The target is the CRISPR type III-B/RAMP module-associated protein Cmr5, from Thermofilum pendens.

Its sequence: MSGLPEPFEEALRVCTAVRDLCGGAEGCGESFQRRVEDFPGLVSAAGLVPALAFYLSKVEDYGVLRDFYSLFSSGSLPRDARREKMLEDLREEGLGYASALAAILAYAARQAPAGCSLKLDGDAARGVAEFLDCIRRGGGELVVLATLEPFVVELGKLARALLGR

Our starting minibinder: NKEKIKALLLIGELAFEFMKEILLNKDPDIDLDKIEKQLKESLKKLEEKMKKYMSEEEASKEVKDVERALKRLIEKAKKKKEKEKQ

The predicted pose of the binder on its target:
């Protein structure tokens, strides 16, 4: 079993990847920042799975979700045309759900019970839905939440420092 | 504000239940038109409930966003099912 990345260091790596993708452009990354800062409140009100499902329901392009997941989990970036769609998610005011959800899922998947895996290489929406169903049924929701929460807190702080004004 | 967040999470729960039915249901005879009708009815009821906690504009936007996303999943599932029948 691979070790869990330290929350601060992993949040820094994720936010740095977003800033590098943005190239320092003003306003790029603010939508991601807003979504990661808002997420703990949603979890506090109703729990991890409902909060993740809400964000999934707001994702408009599941290919963008997969592209961000690849970036955050392996450092891979797609070709230029796909990057423009990623940048749209990072800068458009009502967006940011695909990038935020991908960052959260990349960390959460490392803590999932052995029988629950996140598989995005085919139908990303199905892969996330299967993962959420598995952790809810398997009783792993609280364990995933407990390890995820420090990461999301650091993510919000670092997103503000590196991506916001 | 706490009540508004709870209302938004009702959308998340509803969306999750429909996503499971659309994406994870293995029944080859699934009636996707019926599911789409049930989705519209459920979202309309939820929109009215949400108006107790937020503006009509906010409630309508949240419901429309989710409806659009789930309709795309339904249409994709319909196309996949048609290909498998040919």
């Amino acid at each position: 079993m691979s070790g869990l990345p330290e929350p601060f260091e992993e949040a820094l790596r994720v936010c740095t990847a977003v800033r590098d993708l943005c190239g320092g452009a003003e306003g790029c990354g603010e939508s991601f920042q807003r979504r990661v800062e808002d997420f703990p409140g949603l979890v506090s009100a109703a729990g991890l799975v409902p909060a993740l499902a809400f964000y999934l329901s707001k994702v408009e392009d599941y290919g963008v979700l997969r592209d961000f997941y690849s970036l955050f989990s392996s450092g891979s970036l797609p070709r230029d045309a796909r990057r423009e769609k990623m940048l749209e998610d990072l800068r458009e005011e009502g967006l940011g759900y695909a990038s935020a959800l991908a960052a959260i899922l990349a960390y959460a998947a490392r803590q999932a019970p052995a029988g629950c895996s996140l598989k995005l290489d085919g139908d990303a929406a199905r892969g996330v839905a299967e993962f959420l169903d598995c952790i809810r049924r398997g009783g792993g929701e609280l364990v995933v939440l407990a390890t995820l929460e420090p990461f999301v807190v650091e993510l919000g702080k670092l997103a503000r420092a590196l991506l916001g004004r | 504000n706490k009540e508004k967040i709870k209302a938004l999470l009702l959308i998340g729960e509803l969306a999750f239940e429909f996503m499971k039915e659309i994406l994870l249901n293995k029944d080859p005879d699934i009636d996707l038109d019926k599911i789409e009708k049930q989705l519209k009815e459920s979202l309309k009821k939820l929109e009215e409930k949400m108006k107790k906690y937020m503006s009509e504009e906010e409630a309508s936007k949240e419901v429309k966003d989710v409806e659009r996303a789930l309709k795309r999943l339904i249409e994709k599932a319909k196309k996949k099912k048609e290909k498998e029948k040919q």

Every structure and every effect on binding that follows is predicted by computation, not measured.

We begin with L8→W + E13→Y, in the binder's first helix. L8 rests against the target's F54, while E13 touches its P50 and forms a salt bridge with its R136. Predicted affinity falls sharply, and no reliable complex emerges. Extra bulk or the lost charge could be responsible. The starting design remains the parent sequence, the best so far, on which each step builds.

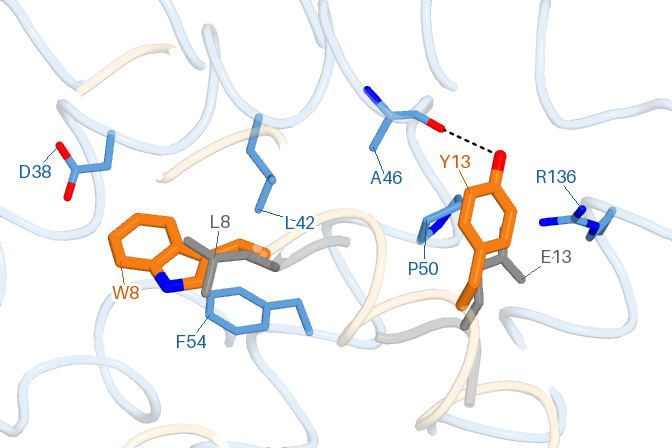
L8→W + E13→Y near target F54, P50 and R136, with old side chains gray, new ones orange and target residues blue. Here and below, any dashes link polar atoms that lie close in one sampled model; some don't hold up in repeat predictions, and the text doesn't count them.

Next comes L8→Y + F16→Y. L8 touches target F54, and F16, on the same helix, sits among target V49, A53, L132 and D133. The prediction hardly moves, so we keep the parent sequence. Y8 adds target L42, Y16 trades A53 for R136, and binder L9 leaves target P50. Gains and losses may cancel.

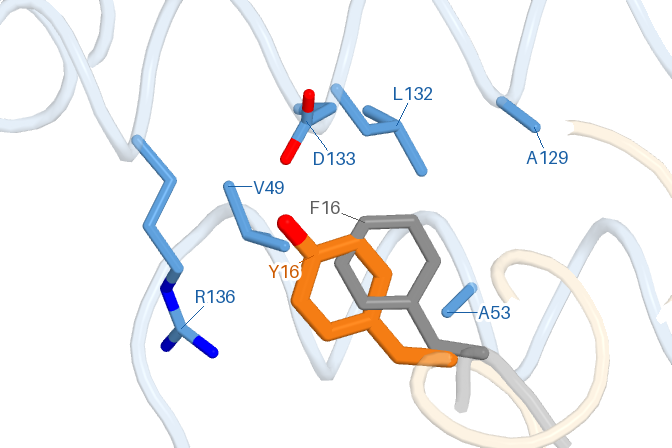
F16→Y among target V49, A53, L132, D133 and R136.

Over on the third helix, R72→K replaces an arginine that lies against target E60. This swap comes out ahead in the prediction and enters the parent sequence. K72 keeps the contact and adds a salt bridge, and binder R68 now nestles against E60 too. The shorter side chain probably places its charge better beside the glutamate.

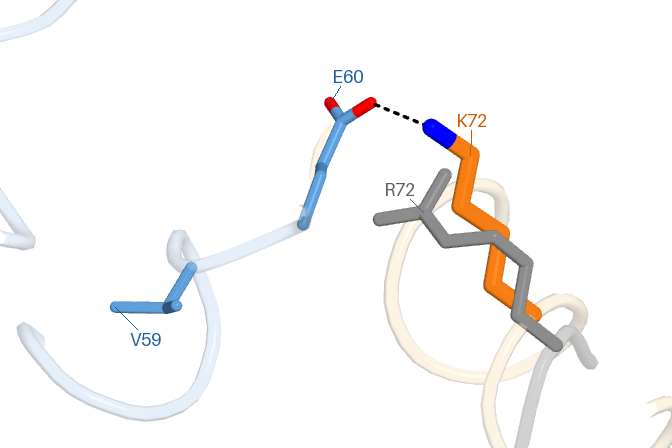
R72→K beside target V59 and E60.

I30→P changes a binder loop residue that has no lasting contact with the target. Predicted affinity stays about level, and the swap is left behind. Proline makes no lasting contact either, which may be why it matters so little.

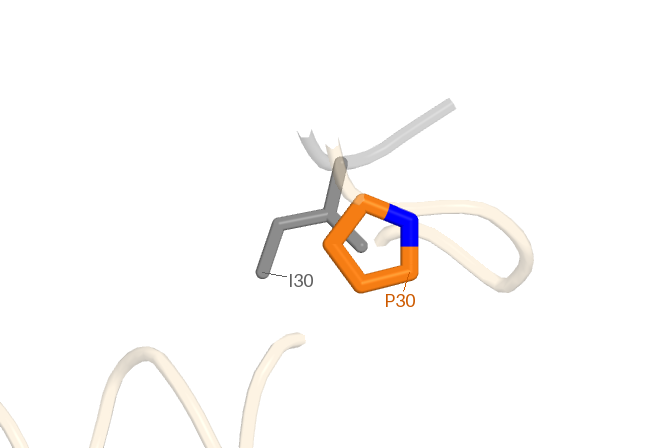
I30→P, with no target residue near enough to draw.

Now take L23→N + D65→S. In the first helix, L23 touches target A125 and R126, with a backbone hydrogen bond to the latter. In the third, D65 leans on target K58 and forms a salt bridge with it. The pair underperforms in silico and is dropped. N23 keeps leucine's contacts, while S65 offers K58 only a hydrogen bond. The lost charge is a plausible cause, though this step cannot separate the swaps.

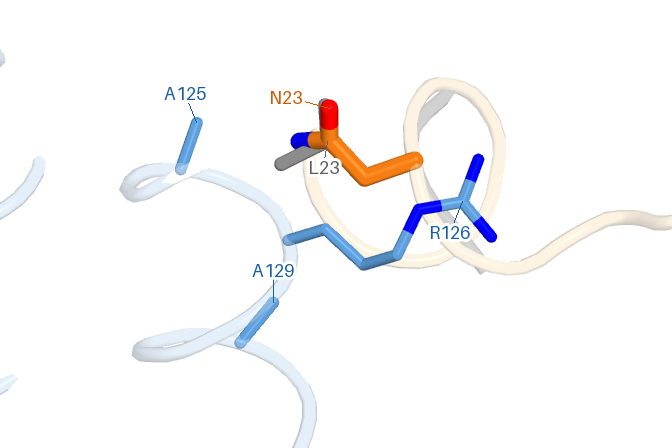
L23→N beside target A125, R126 and A129.

A15→D + M19→Q alters the middle of the first helix, where A15 grazes target S57 and M19 lies against target L56. The design comes out far behind in the prediction. Both newcomers find hydrogen bonds, D15 to S57 and Q19 to the backbone of target A53. But the L56 contact goes, as does the salt bridge from binder K20 to target D133. The new bonds probably cannot repay the cost of taking polar groups out of water.

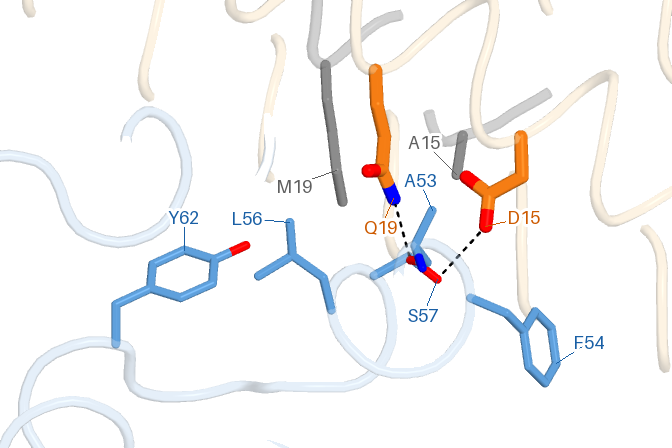
A15→D + M19→Q near target A53, L56 and S57.

The next step is L23→N + V66→T. L23 still meets target A125 and R126, and V66, in the third helix, touches target S57. Predicted affinity rises, and both swaps join the parent sequence. N23 stays against the same neighbours, while T66 hydrogen-bonds to target K58. That lysine also gains a backbone hydrogen bond with binder E62 and contact with binder A69, though it loses its salt bridge to D65. Threonine offers a hydroxyl on a valine-sized frame, which may suit this spot, but neither swap is tested alone.

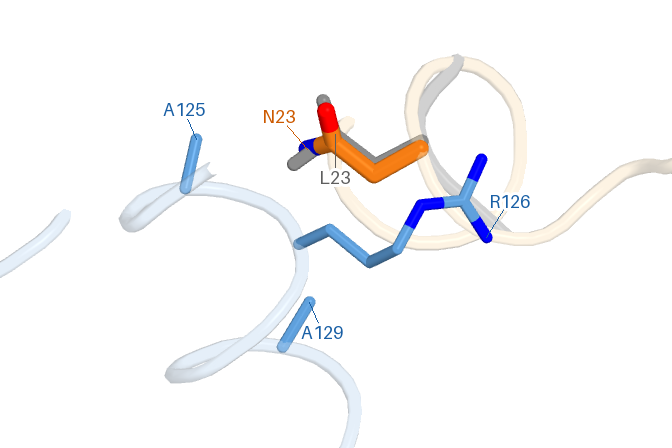
L23→N, shown with target A125, R126 and A129.

What about N23→W, at the asparagine now resting on target A125 and R126? It comes out behind in the prediction. Tryptophan keeps R126 and reaches target D123 in place of A125, while binder M19 and K72 lose their packing against target S57 and E60, respectively. The large ring may nudge the binder out of its seat.

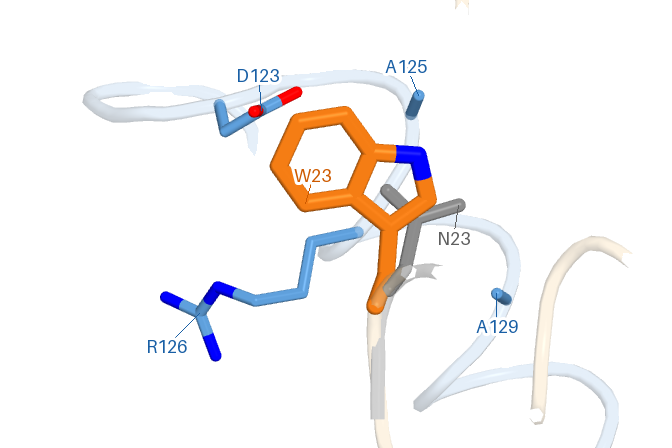
N23→W near target D123, A125 and R126.

N23→I starts from those same contacts with target A125 and R126. In silico it is roughly a tie, so asparagine stays. Isoleucine touches both residues and makes a backbone hydrogen bond to R126. Apparently this site accepts a modest side chain, whether polar or hydrophobic.

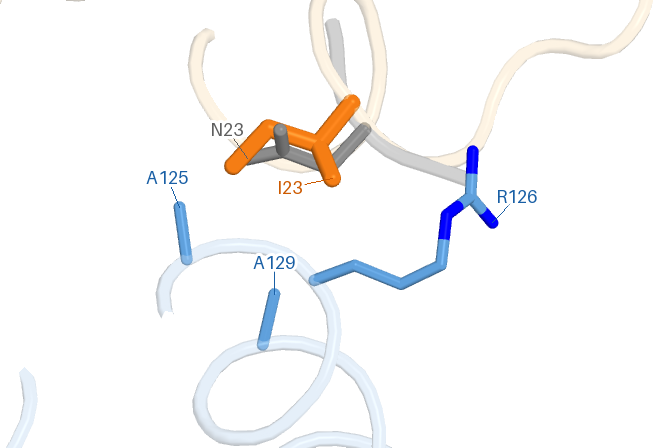
N23→I beside target A125, R126 and A129.

With K72→Y we return to the third-helix lysine that pairs with target E60. Predicted affinity falls steeply, and there is no trustworthy bound structure to inspect. Arginine and lysine both offer E60 a positive charge, so tyrosine's lack of one is a likely reason.

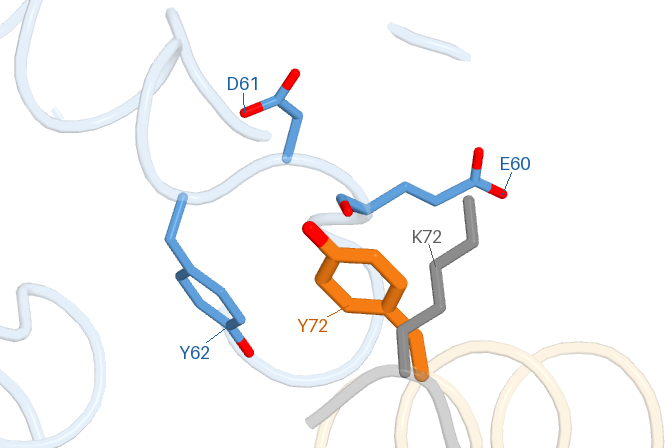
K72→Y near target E60, D61 and Y62.

G12→E changes a first-helix glycine that just brushes target P50, A53 and F54. The variant underperforms badly in silico and cannot be placed on the target with confidence. Glycine probably lets the helix approach this nonpolar surface closely, leaving no room for a long, charged side chain.

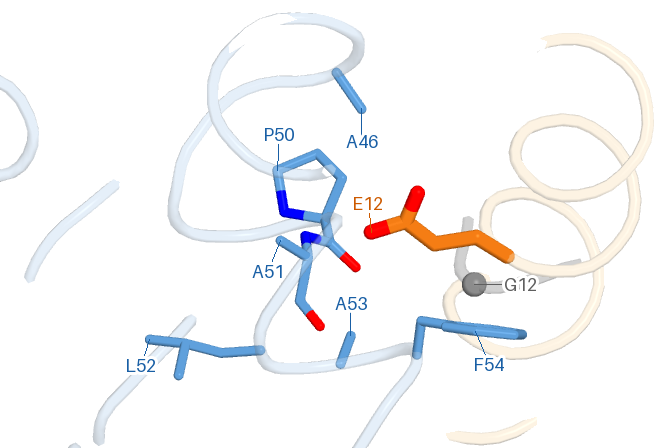
G12→E facing target P50, A53 and F54.

Consider D65→N, in the third helix. In the current parent sequence, the aspartate only skims target S57 and K58. This step comes out far behind in the prediction. Asparagine makes similarly faint contact, with target K58 and E60, so the contacts do not explain the loss. Both neutral replacements tried here appear in poorer designs, hinting that negative charge near K58 matters even without a steady salt bridge.

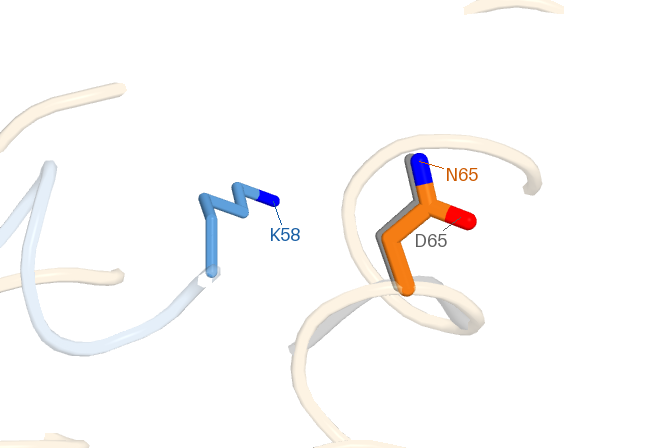
D65→N beside target K58.

F16→I + R68→M involves both contacting helices. F16 sits among target V49, A53, L132 and D133, and R68 lies against target E60 in a salt bridge. We see a large fall in predicted affinity, with no dependable model of the complex. An aromatic ring and a positive charge vanish together, and either loss could be to blame.

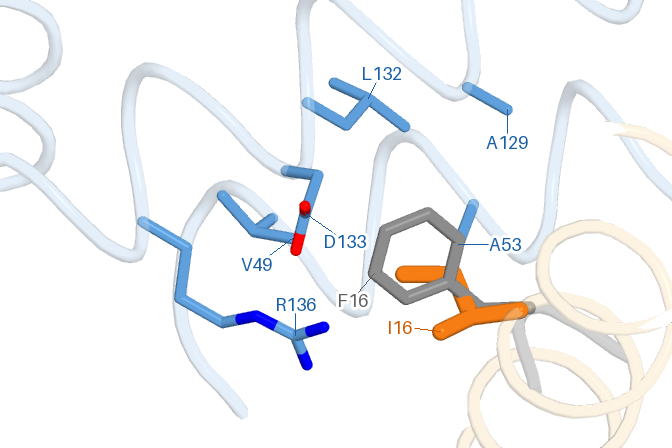
F16→I among target V49, A53, L132 and D133.

M19→I replaces the first-helix methionine that touches target L56 and S57. It outperforms the parent sequence in silico and is carried forward. Isoleucine keeps only the L56 contact, so added contacts are not the explanation. Perhaps a stiffer hydrophobic side chain gives up less freedom on binding.

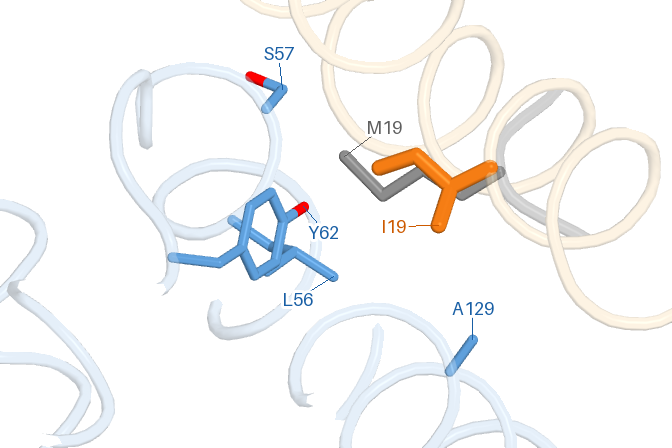
M19→I near target L56, S57 and Y62.

L73→A changes a third-helix leucine that rests on target Y62. Here predicted affinity falls a long way. Alanine makes no lasting target contact, and binder T66 loses a hydrogen bond that it makes to target S57 in the parent sequence. Leucine's reach to the aromatic ring probably helps seat this helix.

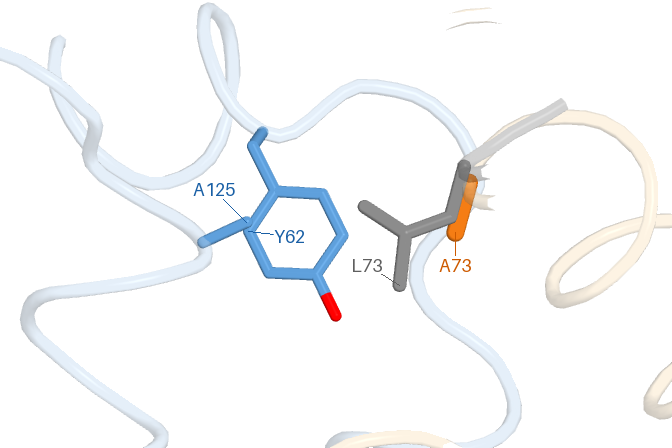
L73→A near target Y62 and A125.

Now N23→H, where asparagine touches target A125 and R126 and has a backbone hydrogen bond to R126. The swap underperforms in silico. Histidine keeps both neighbours and hydrogen-bonds to target D123, but the backbone bond disappears. So do the salt bridge from binder K80 to D123 and the bond from binder T66 to target S57. As with tryptophan, a ring here seems to disturb contacts elsewhere.

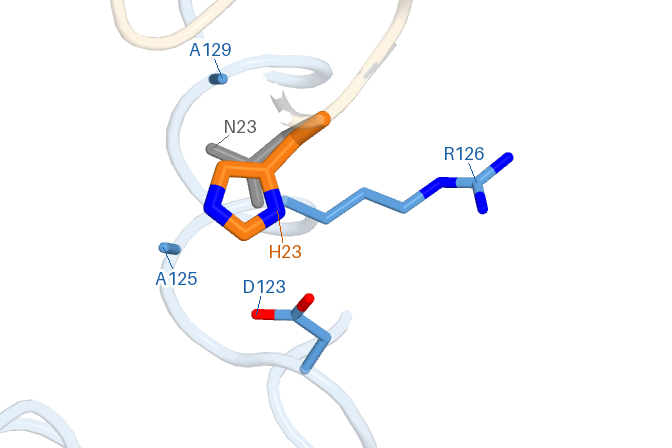
N23→H beside target D123, A125 and R126.

I11→R + L24→R changes two first-helix residues, I11 against target F54 and L24 against target A129 and E130. The prediction puts this pair far behind, with no credible bound arrangement. Long, charged side chains may spoil the nonpolar packing at either site.

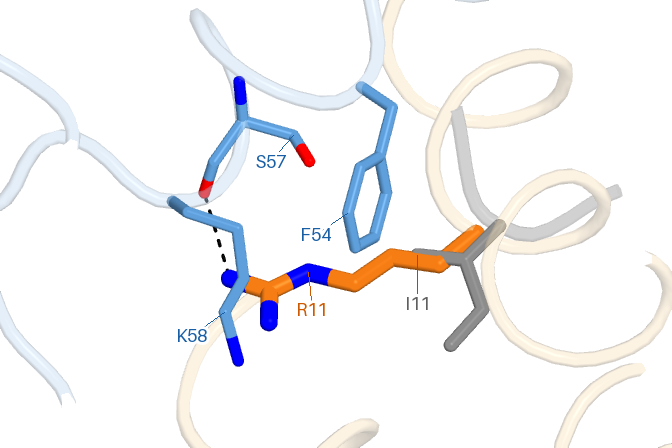
I11→R near target F54, S57 and K58.

The best design overall carries M19→I + L23→N + V66→T + R72→K, and it comes out far ahead of the start in the prediction.

Its sequence: NKEKIKALLLIGELAFEFIKEINLNKDPDIDLDKIEKQLKESLKKLEEKMKKYMSEEEASKEVKDTERALKKLIEKAKKKKEKEKQ

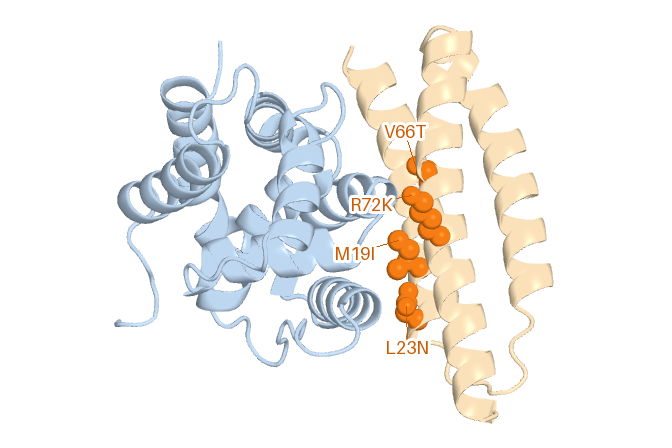
The whole final complex, with the target pale blue, the binder pale orange and side chains that differ from the start as orange spheres.

So what does Cmr5 want from a binder? The predictions favor a largely hydrophobic face on the first helix. Binder I5, L8, L9 and I11 cover the target patch around L42, A45, A46 and F54. Further along, they favor glycine at 12, an aromatic ring at 16 against target A53 and L132, and isoleucine at 19 against target L56. A modest side chain at 23 meets target A125 and R126, and L24 covers target A129 and E130. Alongside, binder E13 and K20 pair with target R136 and D133.

On the third helix, the predictions favor matching charges: acidic residues at 62 and 65 near target K58, and basic ones at 68 and 72 near target E60, with lysine preferred at 72. Binder T66 supplies hydrogen bonds to target S57 and K58, and L73 reaches target Y62.

They argue against glutamate at 12, rings at 23, removing the charge at 65 or 72, and trimming 73 to alanine. They also discourage putting charged or polar residues at 11, 15, 19 and 24, although that lesson rests on paired swaps.